The target is a Dam-replacing protein HTH domain-containing protein from Moraxellaceae.

Target sequence: MAEQTDQQAEYLEMRGLDDQHYQGLILEYLRKFKQAKRADFEKLLIDKLPQILDEDQRRHRVRNLLQKMRRDGLVEAKGLTWYLKKS

Starting nanobody, numbered sequentially along the chain: QVKLQESGGGLVQPGGSLRLSCASSVPGLIIVEAGWYRQAPGKQRELVAGIALSGGTDYADSVKGRFTISRDDAKNTVFLQMNSLTTEDTAVYYCNALILYGSRLQEYWGQGTQVTVSS

Modelled complex:
Amino acid sequence: MAEQTDQQAEYLEMRGLDDQHYQGLILEYLRKFKQAKRADFEKLLIDKLPQILDEDQRRHRVRNLLQKMRRDGLVEAKGLTWYLKKS
Amino acid sequence: QVKLQESGGGLVQPGGSLRLSCASSVPGLIIVEAGWYRQAPGKQRELVAGIALSGGTDYADSVKGRFTISRDDAKNTVFLQMNSLTTEDTAVYYCNALILYGSRLQEYWGQGTQVTVSS
């Protein structure tokens, strides 16, 4: 971790760009199917998320994406079901 | 501000080919969905081809096998390769995209590019 100042900054930047891409796929899915459960997004992203992640890490990543998208006003949840937020 | 700019239109003989491009004015956006529409004089605007971020495509029956939509996400650009053109393909072609930029998801239209197929 010592020489990781540049590596850490690069990692976080790459993760941010990846997260925007994953958010795009989530939004595309909700445009097509109107609603989804978290498990649907996990299936959607299974081949797109880094293969080094285990199953728990993938679920955690999807949860974090959805919470950020909710905070940003892109999606909303009613119970366990997710929707595009009406503009 | 986000704008879409079409290019690649022009005059071509029947049987010829053209490649349309649609590029964003800013970097750092995600094109969630995009498509090409066309409008010939006296006709309603119609969907020609669409492409999703996941890679899925859809085509109008009149262009299947002749047109190919594609995208280059590194360049935020969508393409329409048009082969075996006929006079019935003469129209203004419009790019449309649903774009995620920052925390905002919005639809944009280009200004249109003229394609004329004539001897």

All structures and binding effects here come from computation, not measurement.

Q: The binder's Ala52 in CDR2 rests against target Glu28, and Leu100 in CDR3 against target Leu27 and Leu74. Is Ala52→Tyr/Leu100→Gln predicted to strengthen or weaken binding?

A: To weaken it greatly, leaving no reliable pose. Tyrosine may crowd a tight spot, or polar glutamine may suit the leucines poorly.

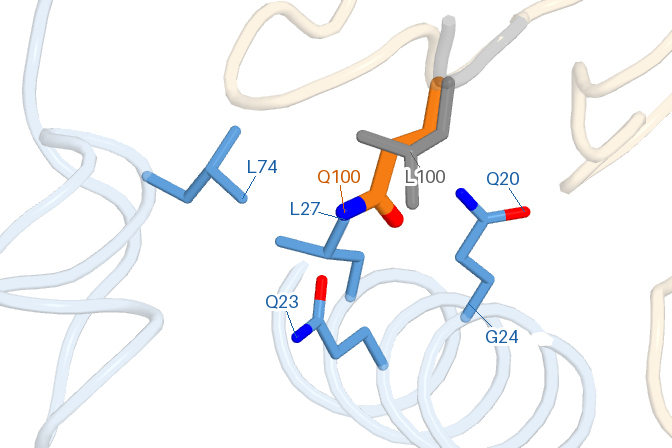
Leu100→Gln overlaid on the earlier pose near target Leu27 and Leu74, with the old side chain gray, the new one orange and the target blue. Here and below, any dashes link polar atoms that lie close in one sampled model; the discussion ignores those that don't recur across predictions.

Q: Binder Val32 in CDR1 meets target Leu27 and Glu28, while Leu98 in CDR3 lies along target Arg31. Does Val32→Ser/Leu98→Met tend to improve or spoil predicted binding?

A: It tends to spoil it badly, and the placement becomes uncertain. Serine gives up nonpolar surface and methionine is more flexible; either could be responsible.

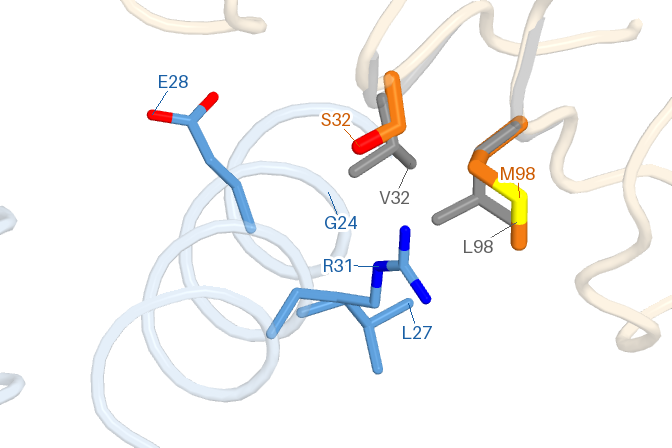
Val32→Ser/Leu98→Met overlaid on the earlier pose near target Leu27, Glu28 and Arg31.

Q: Binder Ile30 touches target Gln20. Binder Leu53 covers target His21, Gly24 and Leu25, and its backbone hydrogen-bonds to Glu28. With Ile30→Leu/Leu53→Ser, would modelled binding get stronger?

A: No, it would weaken sharply, with no dependable pose. Serine is probably too small and polar for that helical surface, though the swap at 30 may contribute.

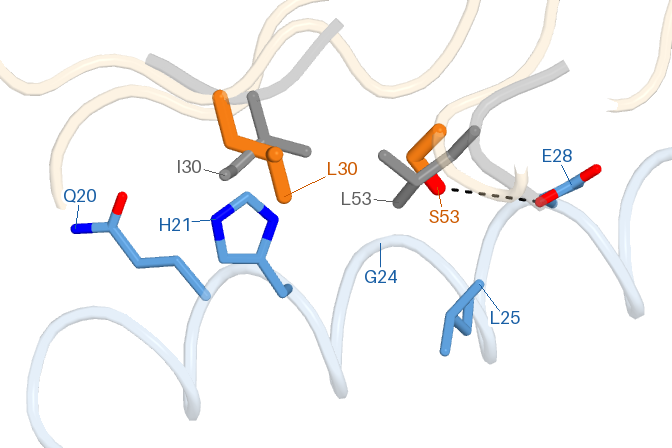
Ile30→Leu/Leu53→Ser with target Gln20, His21, Gly24 and Leu25.

Q: Starting from those same contacts, is the binder predicted to bind better with Ile30→His/Leu53→Ala?

A: No, far worse, and the docking is unresolved. Alanine is nonpolar but short, so lost packing is plausible, as is a poor histidine fit.

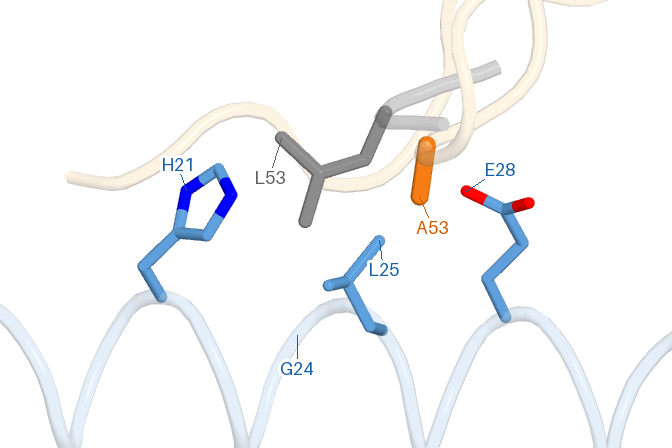
Leu53→Ala overlaid on the earlier pose near target His21, Gly24 and Leu25.

Q: In CDR3, Ser103 touches target Asp72 and Leu105 touches target Leu27. Is Ser103→Ala/Leu105→Asn predicted to strengthen or weaken binding?

A: To weaken it severely; no convincing complex forms. Replacing a leucine-to-leucine contact with a polar amide is a likely cost, though it is not tested alone.

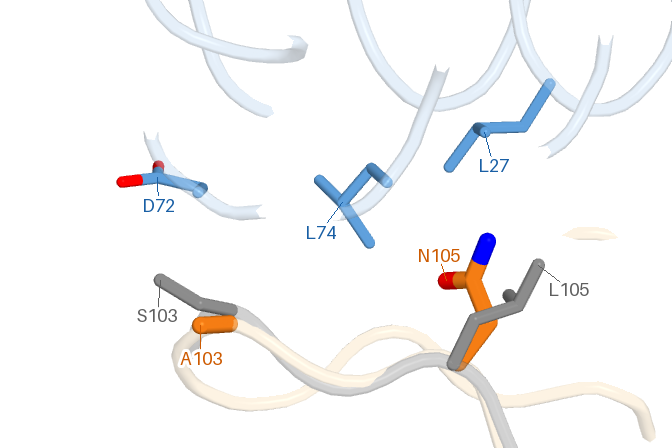
Ser103→Ala/Leu105→Asn overlaid on the earlier pose near target Leu27, Asp72 and Leu74.

Q: Binder Leu53 sits over target Gly24 and its neighbors, and Leu105 against target Leu27. Does Leu53→Thr/Leu105→Val tend to improve or spoil computed binding?

A: It spoils it badly, leaving the pose in doubt. Both replacements are shorter and branch near the backbone, so they may fall short of the target.

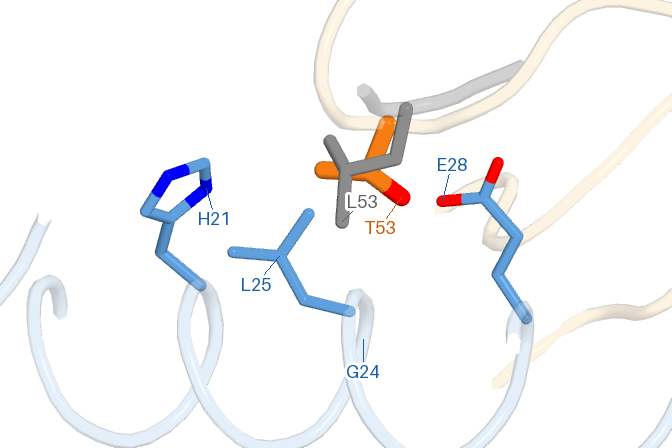
Leu53→Thr with target His21, Gly24, Leu25 and Glu28.

Q: The binder's Gly28 in CDR1 only grazes target Gln20. With Gly28→Asn, would predicted binding get stronger?

A: Yes, and this variant becomes the baseline. Asn28 still only grazes Gln20, so its contacts do not explain the gain. Replacing a flexible glycine may steady the loop.

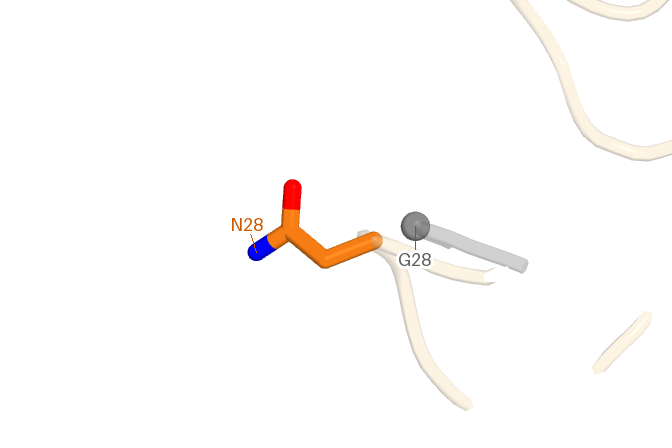
Gly28→Asn, with no target residue close enough to be drawn.

Q: Binder Val32 meets target Leu27 and Glu28, and Leu100 now reaches target Gln23 as well as Leu27 and Leu74. Is predicted binding better with Val32→Arg/Leu100→Trp?

A: No, much worse, without a trustworthy pose. Arginine could in principle pair with Glu28, but both new side chains are large and may not fit.

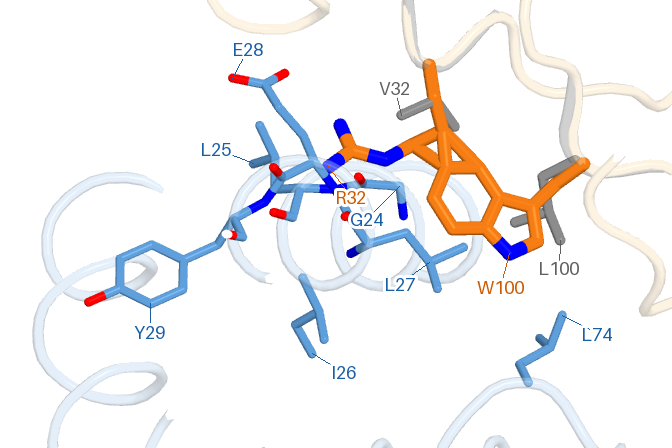
Val32→Arg/Leu100→Trp overlaid on the earlier pose near target Leu27, Glu28 and Leu74.

Q: In CDR3, Gly102 has no lasting target contact, while Ser103 touches target Asp72. Is Gly102→Arg/Ser103→Gly predicted to strengthen or weaken binding?

A: To strengthen it, so both swaps join Asn28 in the baseline. Arg102 makes no lasting contact, and Gly103 just brushes Asp72 and Leu74. Moving the glycine might ease the loop's turn, but the contacts offer no explanation.

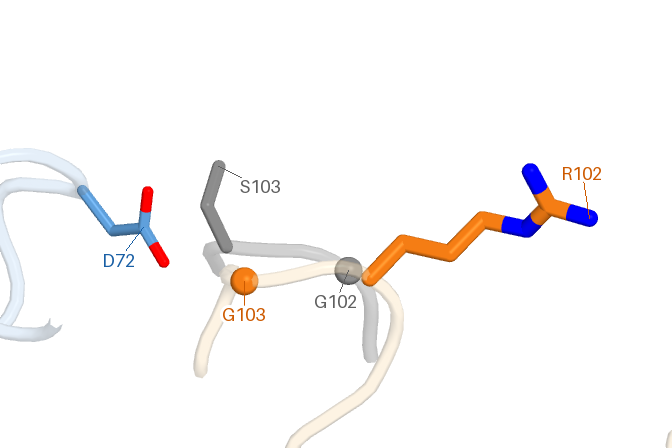
Gly102→Arg/Ser103→Gly with target Asp72.

Q: Binder Ile30 now lies against target Gln20 and His21, and Leu100 against target Gln23, Leu27 and Leu74. Does Ile30→Thr/Leu100→Asn tend to improve or spoil modelled binding?

A: It tends to spoil it heavily, and no clear pose emerges. Both swaps put polar groups where hydrocarbon met the target, probably weakening the packing.

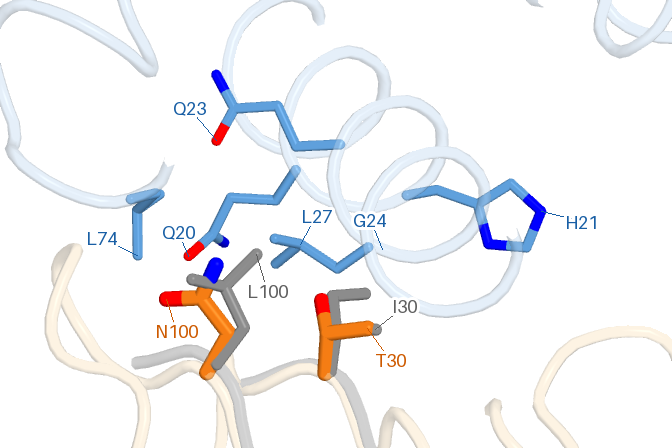
Ile30→Thr/Leu100→Asn overlaid on the earlier pose near target Gln20, His21, Leu27 and Leu74.

Q: Neither the binder's Gly56 in CDR2 nor its Gln106 in CDR3 stays in contact with the target. With Gly56→Pro/Gln106→Glu, would computed binding get stronger?

A: Yes, and both swaps are carried forward. Pro56 lightly touches target Glu28, while Glu106 has no regular partner. Proline may stiffen CDR2, but neither swap can be credited alone.

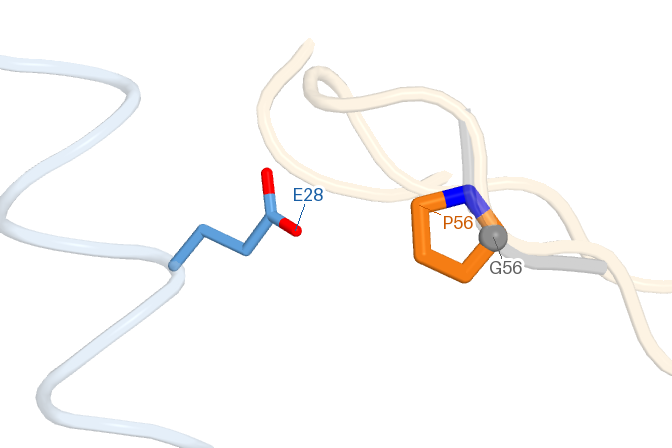
Gly56→Pro with target Glu28.

Q: Binder Leu53 still covers target His21, Gly24 and Leu25. Is predicted binding better with Leu53→Phe?

A: No, far worse. Phe53 keeps those contacts and the backbone hydrogen bond to target Glu28, and also presses against that residue. Elsewhere, binder Ile30 loses His21, Val32 loses Glu28 and Leu100 loses Gln23. The larger ring seems to shift the binder, gaining local contact at the expense of the wider fit.

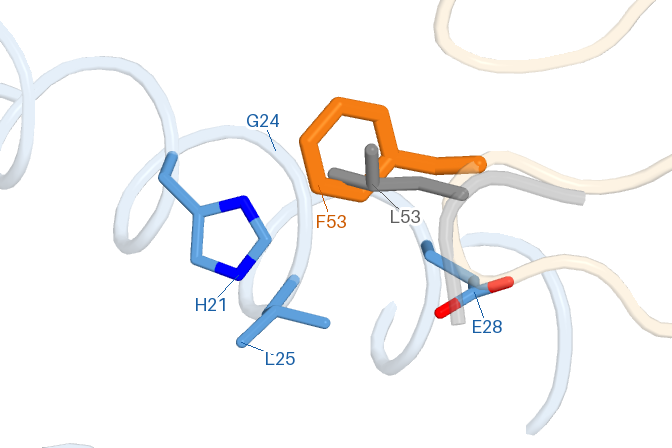
Leu53→Phe with target His21, Gly24, Leu25 and Glu28.

Q: Binder Val32 touches target Leu27 and Glu28, and Ser54 hydrogen-bonds to Glu28 through both backbone and side chain. Is Val32→Phe/Ser54→Arg predicted to strengthen or weaken binding?

A: To weaken it greatly, with no settled placement. Arginine complements the glutamate's charge but removes serine's short-reaching hydroxyl, and phenylalanine may crowd the helix.

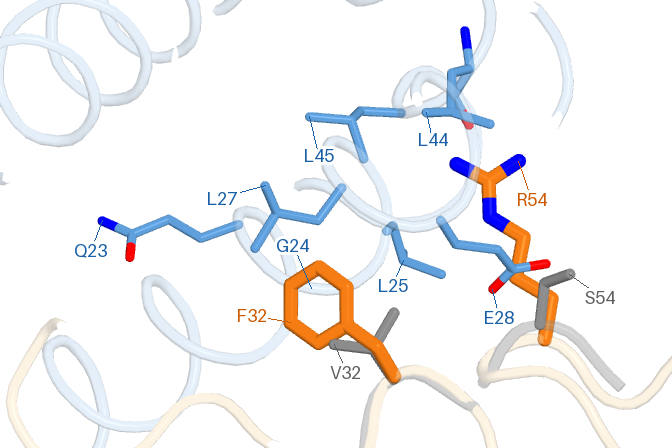
Val32→Phe/Ser54→Arg overlaid on the earlier pose near target Gly24, Leu27 and Glu28.

Q: Binder Leu53 lies over target Gly24, and Pro56 skims target Glu28. Does Leu53→Phe/Pro56→Tyr tend to improve or spoil predicted binding?

A: It spoils it badly, and the pose is unreliable. Phe53 is already costly alone, and tyrosine does not rescue it.

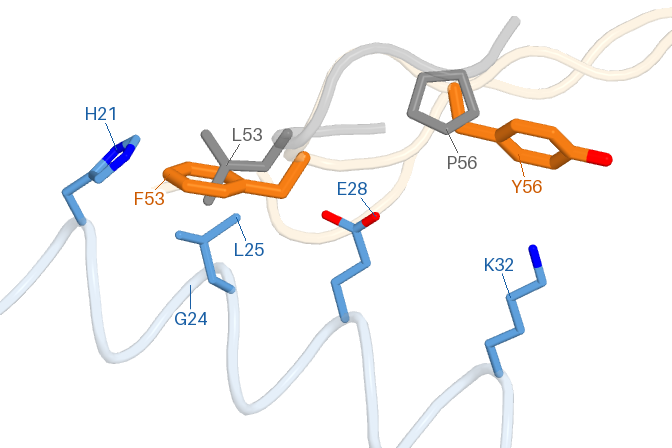
Leu53→Phe/Pro56→Tyr with target His21, Gly24, Glu28 and Lys32.

Q: Binder Arg102 now grazes target Gln20, while Leu105 rests on target Leu27. With Arg102→Thr/Leu105→Lys, would modelled binding get stronger?

A: No, it would weaken sharply, leaving the docking uncertain. A charge beside Leu27 is plausibly unfavorable, although losing the arginine could also matter.

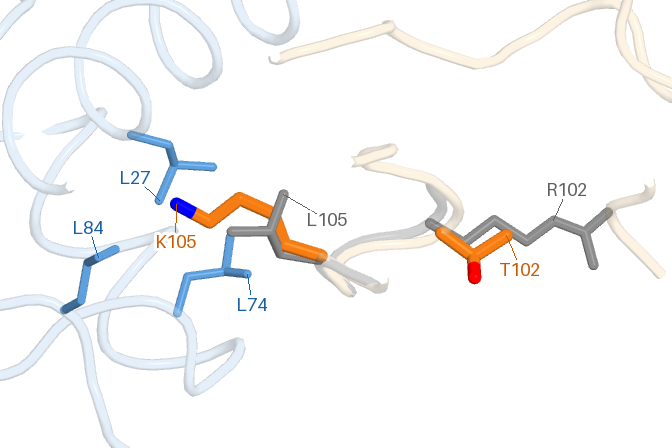
Arg102→Thr/Leu105→Lys overlaid on the earlier pose near target Leu27, Leu74 and Leu84.

Q: Binder Leu53 hydrogen-bonds through its backbone to target Glu28, which Pro56 lightly touches. Is predicted binding better with Leu53→Ile/Pro56→Val?

A: No, worse. Ile53 contacts target His21, Gly24, Leu25 and Glu28 but loses the hydrogen bond, while Val56 still skims Glu28. Binder Ile30 also loses His21, and Leu100 loses Gln23. Different branching or the missing proline may reposition the loop.

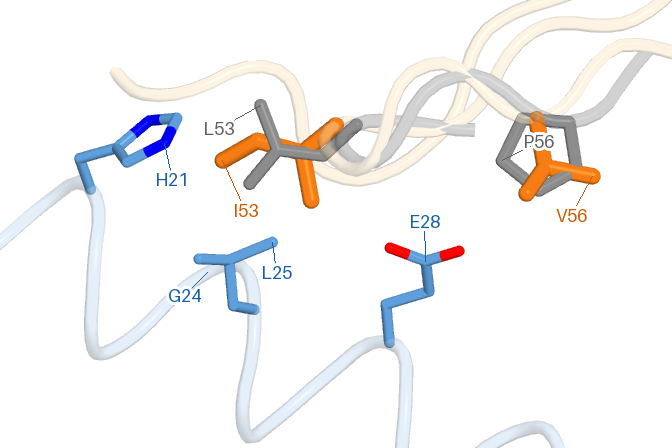
Leu53→Ile/Pro56→Val with target His21, Gly24, Leu25 and Glu28.

Q: Binder Leu53 covers target His21, Gly24 and Leu25, and Leu98 lies along target Arg31. Is Leu53→Thr/Leu98→Tyr predicted to strengthen or weaken binding?

A: To weaken it severely, with no credible pose. Threonine probably underfills its site, and tyrosine may be too bulky beside Arg31.

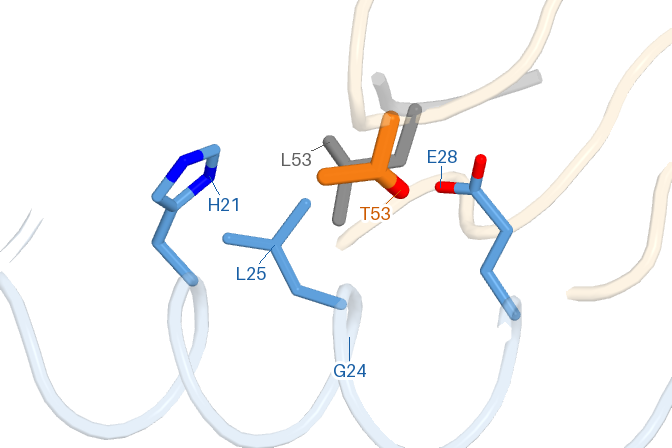
Leu53→Thr with target His21, Gly24, Leu25 and Glu28.

Q: Binder Leu98 meets target Arg31, and Leu100 meets target Gln23, Leu27 and Leu74. Does Leu98→Asn/Leu100→Phe tend to improve or spoil computed binding?

A: It tends to spoil it. Phe100 keeps those partners and adds target Gln20, but Asn98 hardly reaches Arg31. Binder Leu105 picks up Arg31, while Val32 loses Leu27. Phenylalanine apparently can be accommodated, but the rearranged packing seems less favorable.

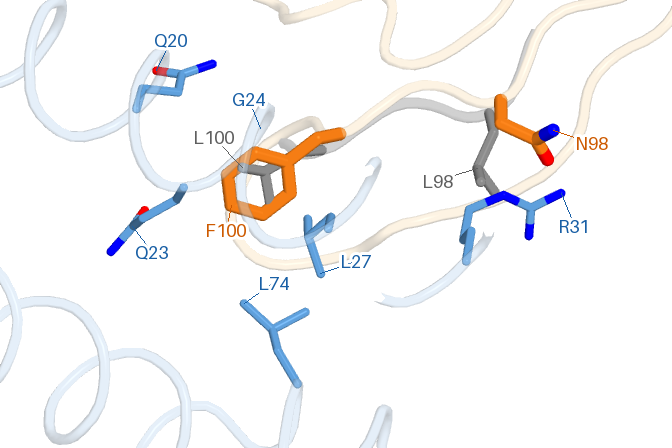
Leu98→Asn/Leu100→Phe with target Gln20, Gln23, Leu27, Arg31 and Leu74.

Q: Binder Glu33 forms a salt bridge with target Arg31, and Leu100 lies against target Gln23, Leu27 and Leu74. With Glu33→Lys/Leu100→Gln, would predicted binding get stronger?

A: No, it would be far weaker, with no dependable placement. Lysine likely turns attraction into repulsion, while glutamine again makes a hydrophobic contact polar.

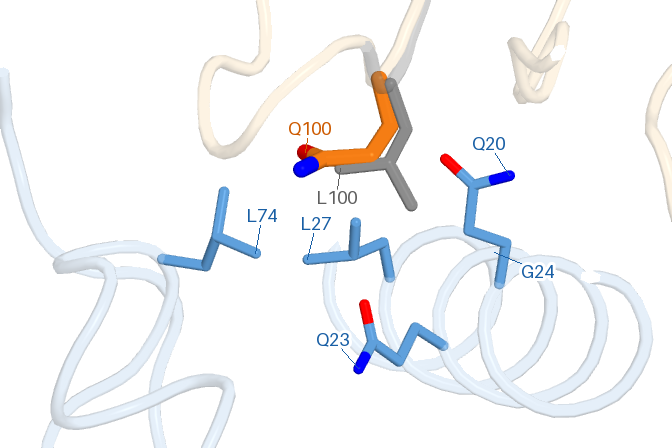
Leu100→Gln overlaid on the earlier pose near target Gln23, Leu27 and Leu74.

The best design carries Gly28→Asn/Gly56→Pro/Gly102→Arg/Ser103→Gly/Gln106→Glu and is predicted to bind far better than the start. Its interface is confidently modelled and includes a backbone hydrogen bond between binder Asn28 and target Gln20.

Final sequence: QVKLQESGGGLVQPGGSLRLSCASSVPNLIIVEAGWYRQAPGKQRELVAGIALSGPTDYADSVKGRFTISRDDAKNTVFLQMNSLTTEDTAVYYCNALILYRGRLEEYWGQGTQVTVSS

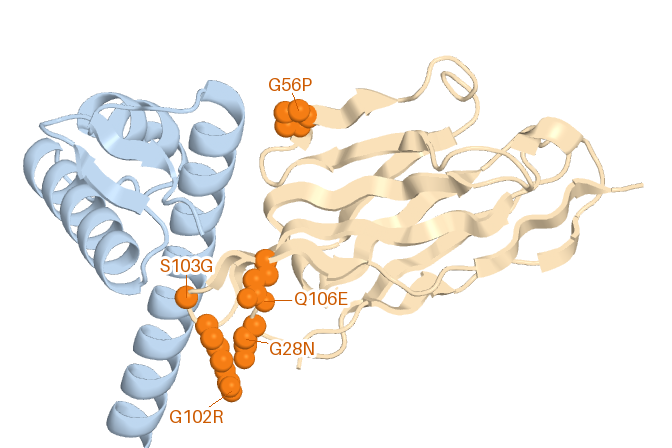
The final complex, with the target pale blue, the binder pale orange and side chains that differ from the start as orange spheres.

The predictions favor medium-sized hydrophobic side chains against the target's helical face. On the binder, that means Leu53 over target His21, Gly24 and Leu25, Ile30 by Gln20 and His21, Leu98 along Arg31, and Val32, Leu100 and Leu105 around Leu27, with Leu100 also reaching Leu74. Target Glu28 is served by the binder's small Ala52 and by hydrogen bonds from Ser54 and the Leu53 backbone, while target Arg31 pairs with acidic Glu33.

The models disfavor shrinking these contacts, adding bulk to them, making the hydrophobic ones polar or reversing the charge at 33. Most of that evidence comes from paired swaps; only Leu53→Phe isolates a loss. What they favor is keeping this core and adjusting the loops at its edge, where every predicted gain adds or moves away a glycine.